The target was an NADPH-dependent reductive aminase-like C-terminal domain-containing protein from the Sinorhizobium/Ensifer group.

Target sequence: MASLYDIALLSGMYGLFSGFLHASALVTSAGGKAVDFLPLLLPWIEAMSGTLPDLAGKIDSGMHGRDVVSNIAMQKIALENIVRASEEQGVAPDFMRPMLRLAGDRVDSGGHGDDISAVVEVIRKRK

Starting minibinder sequence: RRERRRRARKMLKTFREILKAILETLKTKGVPSKSAREALKFLLQEIANYAYAFVKYSDDDDDDDIVFSIKSLIFEILEFLAENR

The two are predicted to dock like this:
């Protein structure tokens, strides 16, 4: 389904933009420059993209709790800290709160040891 | 899994360069806020988690050197934060 892939690719792009824009708001609200921060952010994003093949495998298999490097309970704590720091700096945490809620939903359903891939199960409702 | 190990090795090399840049910035510009210090600690924990995971799958002495360098940089950054409160 080529048209479905188009929408999926765009959703990935806007996910990337959301992360970049939020990080830039944090940096610039503290008096930094986005162009000065970007040389740290880009290599970080590249490094984290290296985890996606393994996460995709977990999504396909449904086995989210095997070989987990950073579990969703840790991710929830990190997201809580991001939201708190954002609010303290006057930066709206709108991009981060939905991810925090989804991570929390998985933790609350007993998935605290799962990888972040398990969020797909929360998003993908059965109907 | 040669491809999985190659990706992990590239990731660790990137982490090492990021840590070097962070340490240099701390030494030249300092750590200005409590929230920045806490965010950095979480970033260091993530890097440590991935470095530990890579060691479990590595059978190459060069990979041990990269992981050791990462651990040393993390320790140095943490010492700098503790001493420059």

All structures and outcomes here were computed, and none has been tested experimentally.

The first mutant was Arg7Phe/Glu46Val. In the starting baseline, binder Arg7 touched target Pro53 and formed a salt bridge with Asp54, while binder Glu46 hydrogen-bonded to target Ser70. The modelled interaction got weaker, and the binder could not be placed reliably. Neither replacement can make those polar bonds, which may explain the loss.

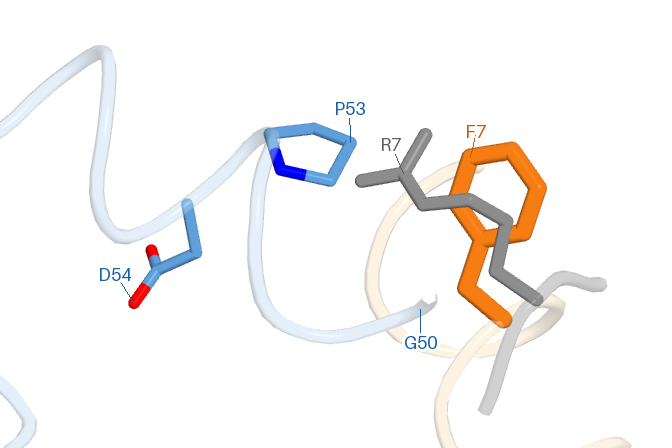
Arg7Phe beside target Gly50, Pro53 and Asp54, with the old side chain gray, the new one orange and target residues blue. Here and below, any dashes link polar atoms that lie close in one sampled model; some don't hold up in repeat predictions, and the text doesn't count them.

Arg4His/Phe15Tyr changed an arginine paired with target Asp54 and a ring lying against target Trp44, Ala47 and Met48. It was predicted to weaken binding. No dependable pose emerged; a lost salt bridge or a hydroxyl in a nonpolar patch could be responsible.

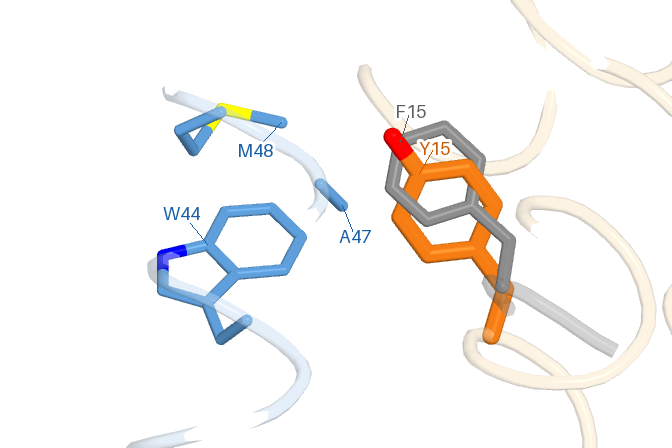
Phe15Tyr with target Trp44, Ala47 and Met48.

In Phe42Ile/Tyr57His, the old phenylalanine had contacted target Ile77, Ala78 and Asn81, and the tyrosine had hydrogen-bonded to target Asp67. Predicted binding hardly moved, so the baseline stayed. Binder Ile42 kept Ala78 and Asn81, His57 made no lasting contact, and binder Gln45 reached target Met74. Neither original ring seemed essential.

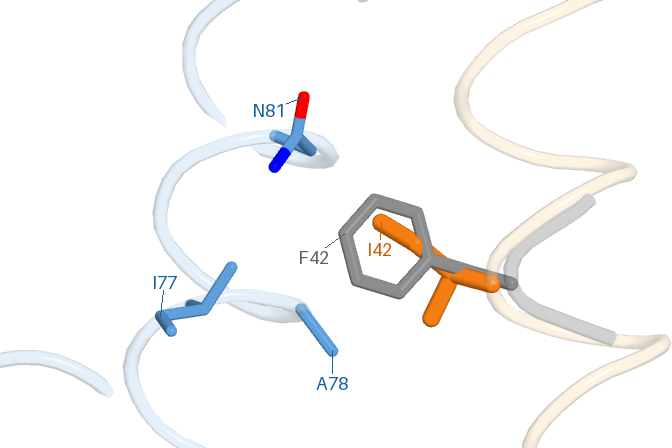
Phe42Ile with target Ile77, Ala78 and Asn81.

Phe15Tyr/Phe42Leu altered the rings facing the target's Trp44 and Ala78 patches, respectively. The modelled interaction weakened, leaving the pose uncertain. Since position 42 had tolerated a similar aliphatic residue, suspicion fell on the recurring Tyr15, though it was never tested alone.

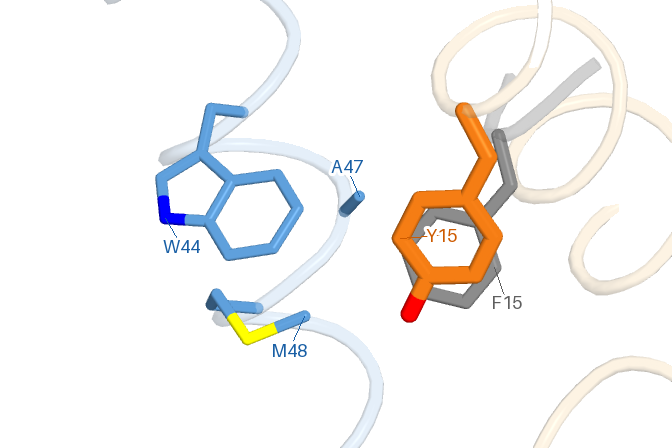
Phe15Tyr beside target Trp44, Ala47 and Met48.

Tyr50Met/Tyr57Asn replaced one tyrosine resting on target Thr51 and Val69 and another bonded to target Asp67. Binding was predicted to weaken, and no clear placement was found. Losing the Asp67 bond had been tolerated earlier, so Met50 was a plausible but unproven cause.

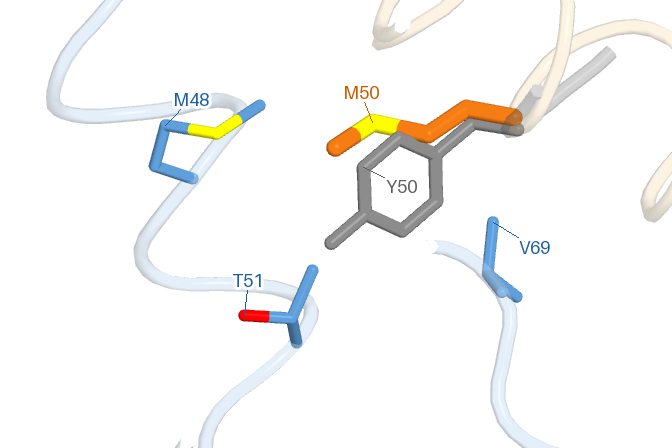
Tyr50Met with target Met48, Thr51 and Val69.

Next came Phe42Asp/Glu46Phe, changing the ring on target Ile77, Ala78 and Asn81 and the acid bonded to target Ser70. The modelled interaction got stronger, and this became the baseline. Binder Asp42 touched Ala78 and hydrogen-bonded to Asn81, while binder Phe46 settled against target Trp44, Met48, Ser70 and Met74. Binder Ile18 shifted from target Pro43 to Leu40, and binder Gln45 and Asn49 picked up target Met74 and Val69, respectively. Together, the swaps probably matched the surface better, putting a ring in a largely hydrophobic patch and a hydrogen-bond acceptor beside an amide.

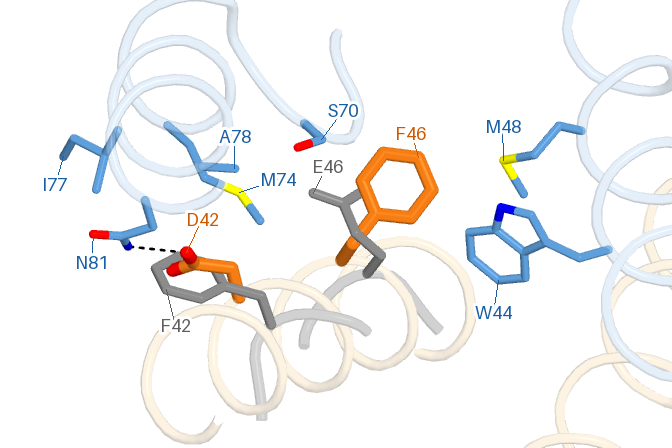
Phe42Asp/Glu46Phe among target Trp44, Met48, Ser70, Met74, Ala78 and Asn81.

Lys10Arg/Phe46Tyr exchanged a lysine that then had no stable partner and added a hydroxyl to the ring on target Trp44, Met48, Ser70 and Met74. Predicted binding weakened. Binder Arg10 found no partner, Tyr46 kept only Met48 and Ser70, and binder Tyr50 and Ala53 lost target Thr51 and Val69, respectively. The hydroxyl may have displaced the ring and its helix.

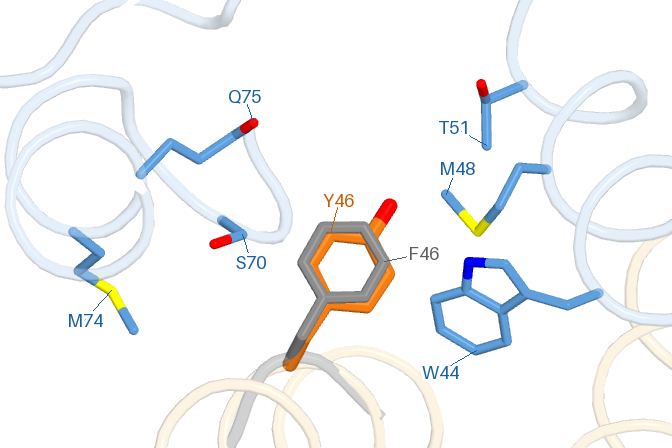
Phe46Tyr with target Trp44, Met48, Ser70 and Met74.

Ala8Gly/Glu17Leu involved two residues that made no consistent contact with the target. It was predicted to strengthen binding, and both swaps were carried forward. Binder Gly8 remained out of contact, but Leu17 met target Pro43. Binder Ala21 gained target Leu40, while binder Arg7 left target Pro53. Replacing a charge with a nonpolar side chain likely extended the hydrophobic interface, although a contribution from glycine could not be excluded.

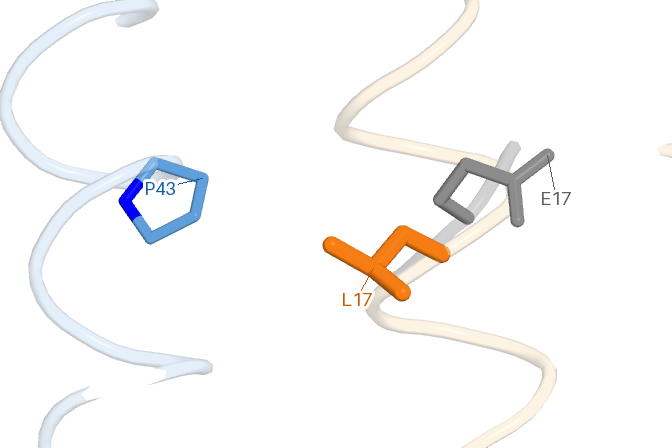
Glu17Leu beside target Pro43.

Before Lys10Phe/Leu17Phe, the lysine had formed a salt bridge with target Glu46, and the leucine lay on target Pro43. The modelled interaction strengthened, giving a new baseline. Binder Phe10 covered target Pro43, Glu46 and Ala47, and binder Phe17 reached target Leu40. Surface buried by the rings apparently outweighed the salt bridge, a bond often worth little when exposed to water.

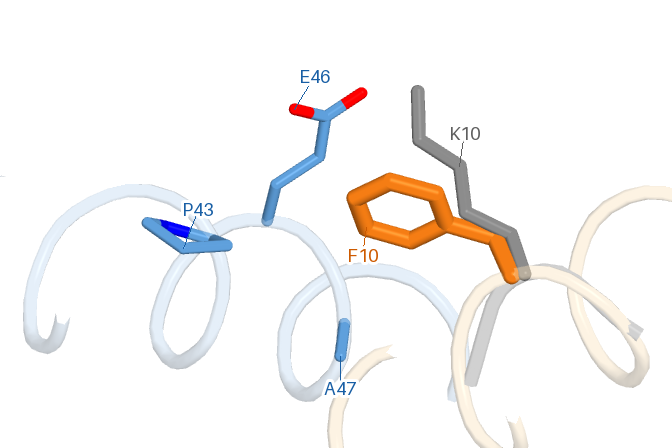
Lys10Phe with target Pro43, Glu46 and Ala47.

Ala21Arg/Leu43Ile changed residues touching target Leu40 and Trp44, respectively. Predicted binding became much weaker. Both replacements kept those partners, and binder Phe10 lost target Pro43, too little to explain so large a drop. A bulky charge beside leucine, or altered branching beside tryptophan, may have fitted poorly.

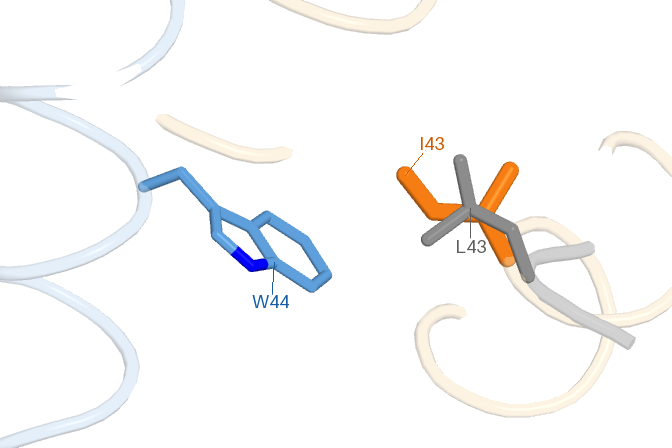
Leu43Ile beside target Trp44.

In Arg4Lys/Glu38Asp, the arginine had no persistent contact at that stage, and the glutamate only grazed target Asn81. The modelled interaction was essentially unchanged, and neither swap was kept. Binder Lys4 brushed target Asp54, and binder Asp38 brushed target Asn81 and Arg84. Preserving charge at the rim probably disturbed little.

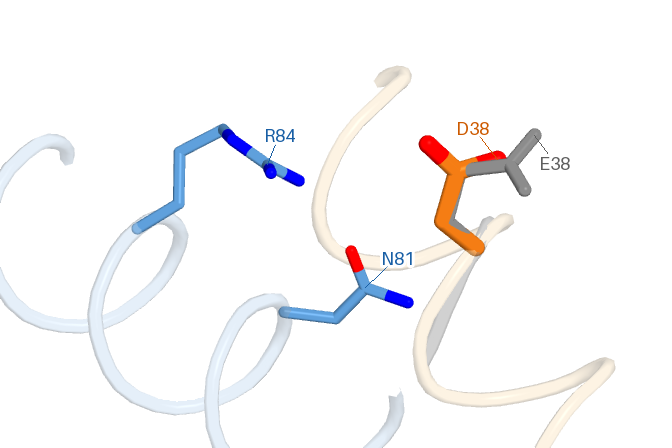
Glu38Asp with target Asn81 and Arg84.

Arg1Ser/Thr14Val replaced a terminal residue with no regular partner and a threonine against target Pro43 and Ala47. The pair was predicted to strengthen binding and entered the baseline. Binder Ser1 stayed free, while Val14 kept the threonine's contacts and added target Trp44; binder Phe10 let go of Pro43. Valine has a methyl where threonine has a hydroxyl, which likely suited this nonpolar patch.

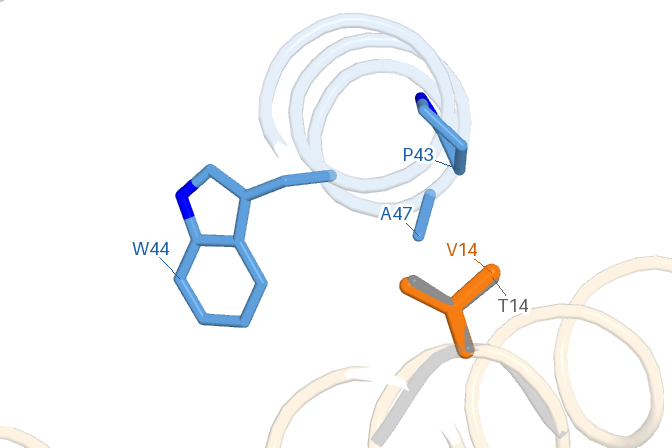
Thr14Val with target Pro43, Trp44 and Ala47.

Ser35Tyr/Tyr50Lys changed a serine that touched target Ala85 and hydrogen-bonded to Glu88, plus the tyrosine on target Thr51 and Val69. Predicted binding held about level, so the baseline stood. Binder Tyr35 lay against target Arg84 and Ala85, and binder Lys50 kept only Val69. New contacts may have offset the losses: binder Ser33 bonded to Glu88, binder Glu38 met target Asn81, and binder Asn49 traded Val69 for a hydrogen bond to target Ser70.

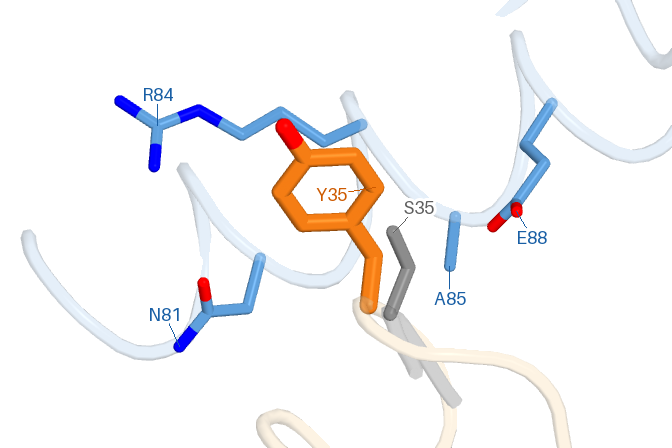
Ser35Tyr with target Asn81, Arg84, Ala85 and Glu88.

Glu38Ile/Asp42Gln removed two acids, the first skimming target Asn81 and the second hydrogen-bonding to it while touching Ala78. The modelled interaction got far weaker. Binder Ile38 still only skimmed Asn81, Gln42 made merely glancing contacts with target Met74, Ile77, Ala78 and Asn81, and binder Ala21 lost target Leu40. The missing hydrogen bond may have mattered, although earlier designs with nonpolar residues at position 42 had docked without it.

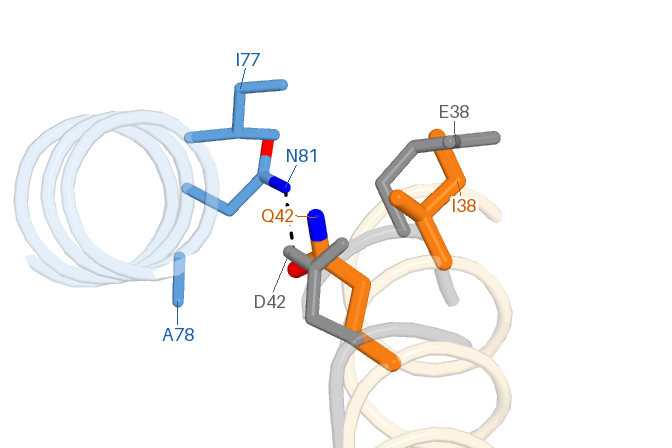
Glu38Ile/Asp42Gln with target Ile77, Ala78 and Asn81.

Phe10Leu/Phe46Arg replaced one ring on target Glu46 and Ala47 and another on target Trp44, Met48 and Ser70. This was predicted to weaken binding greatly, and no trustworthy pose remained. A charge in the hydrophobic patch was the likeliest cause, consistent with the earlier Tyr46 mutant.

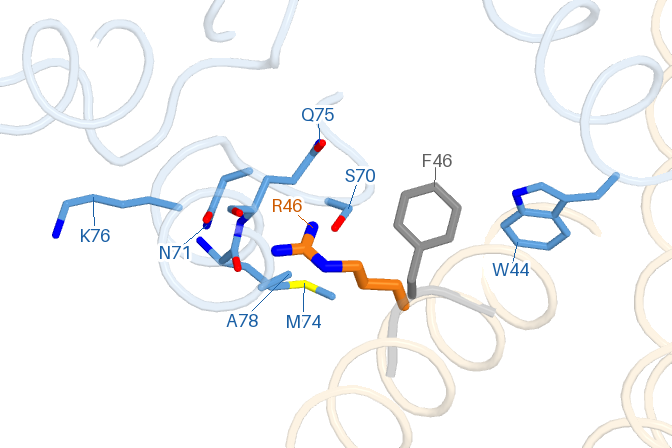
Phe46Arg overlaid on the earlier design's pose, near target Trp44, Ser70 and Met74.

With Ala39Phe/Asn49Thr, the swaps fell on an alanine just within reach of target Asn81 and an asparagine against target Val69. The modelled interaction weakened sharply. The binder's position was too uncertain for contacts to explain why, but a large ring might not fit the alanine's space.

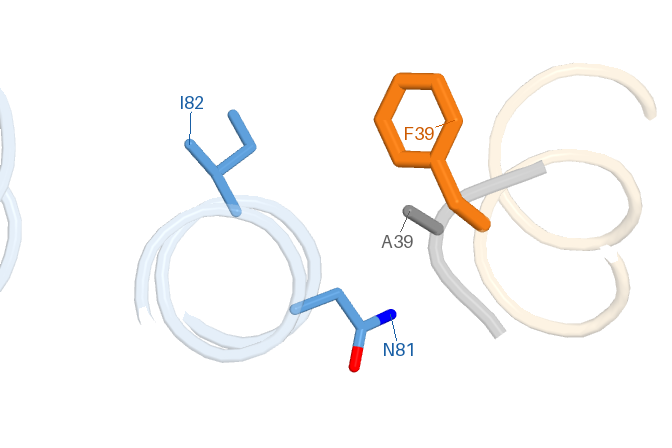
Ala39Phe beside target Asn81 and Ile82.

Arg4Asn/Ser35Lys changed the arginine, now paired with target Asp54 again, and the serine contacting target Ala85 and Glu88. Predicted binding fell steeply, with no reliable placement. Asparagine cannot form the salt bridge, and lysine might be repelled by target Arg84 where neutral tyrosine had been tolerated.

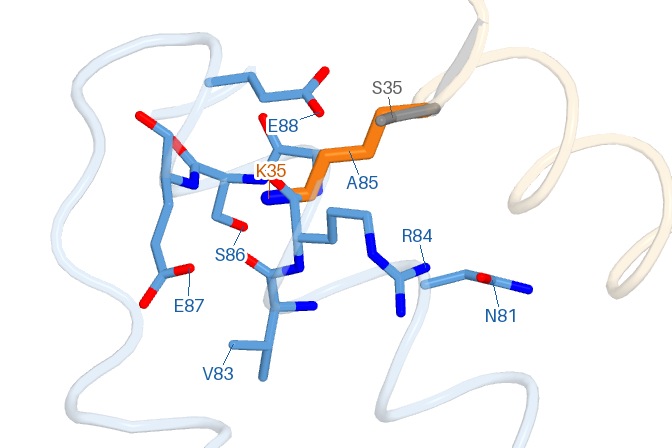
Ser35Lys overlaid on the earlier design's pose, near target Arg84, Ala85 and Glu88.

Met11Phe/Tyr50His altered a methionine on target Ala47 and Met48 and the tyrosine on target Thr51 and Val69. The modelled interaction became much weaker. Binder Phe11 touched target Ala47, Gly50 and Thr51 but missed Met48, and binder His50 kept only Val69. Because the Lys50 mutant had lost Thr51 without a net penalty, the rigid ring at position 11 may have been the greater problem.

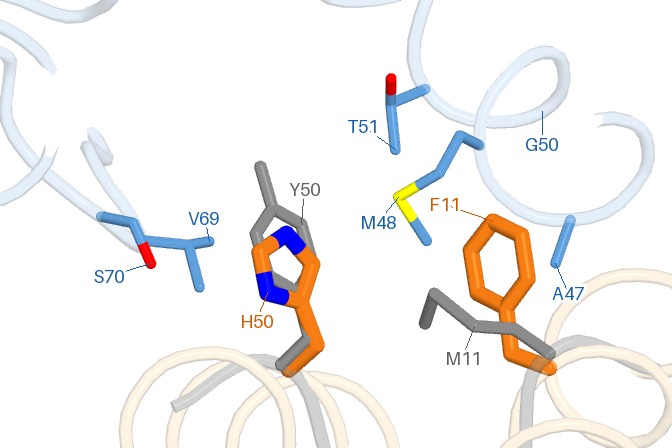
Met11Phe/Tyr50His with target Ala47, Met48, Gly50, Thr51 and Val69.

The best design was the baseline established by Arg1Ser/Thr14Val, predicted to bind far more strongly than the start. In full, it carried Arg1Ser/Ala8Gly/Lys10Phe/Thr14Val/Glu17Phe/Phe42Asp/Glu46Phe.

Final sequence: SRERRRRGRFMLKVFRFILKAILETLKTKGVPSKSAREALKDLLQFIANYAYAFVKYSDDDDDDDIVFSIKSLIFEILEFLAENR

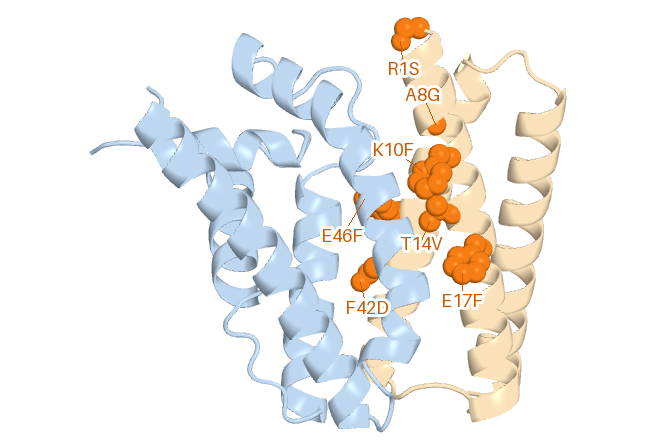
The final complex, with the target pale blue, the binder pale orange and side chains that differ from the start as orange spheres.

The predictions favored two binder helices covering the target's Leu40, Pro43, Trp44, Ala47 and Met48 with nonpolar side chains. On the first helix, that meant phenylalanines at 10, 15 and 17, flexible Met11, compact Val14, Ile18 and small Ala21. On the second, it meant Phe46 with Leu43 and Ile47 around target Trp44, and Asn49, Tyr50 and Ala53 against target Val69. Around this core, the favored design paired binder Arg4 with target Asp54, binder Asp42 with target Asn81, and binder Ser35 with target Glu88, though these polar contacts allowed some variation.

Because swaps came in pairs, the cautions remain inferences. The predictions disfavored mutants with a hydroxyl on binder ring 15 or 46, a positive charge at 21, 35 or 46, or a large ring at 11 or 39. They leaned toward extending nonpolar coverage while keeping well-matched polar partners at the edge.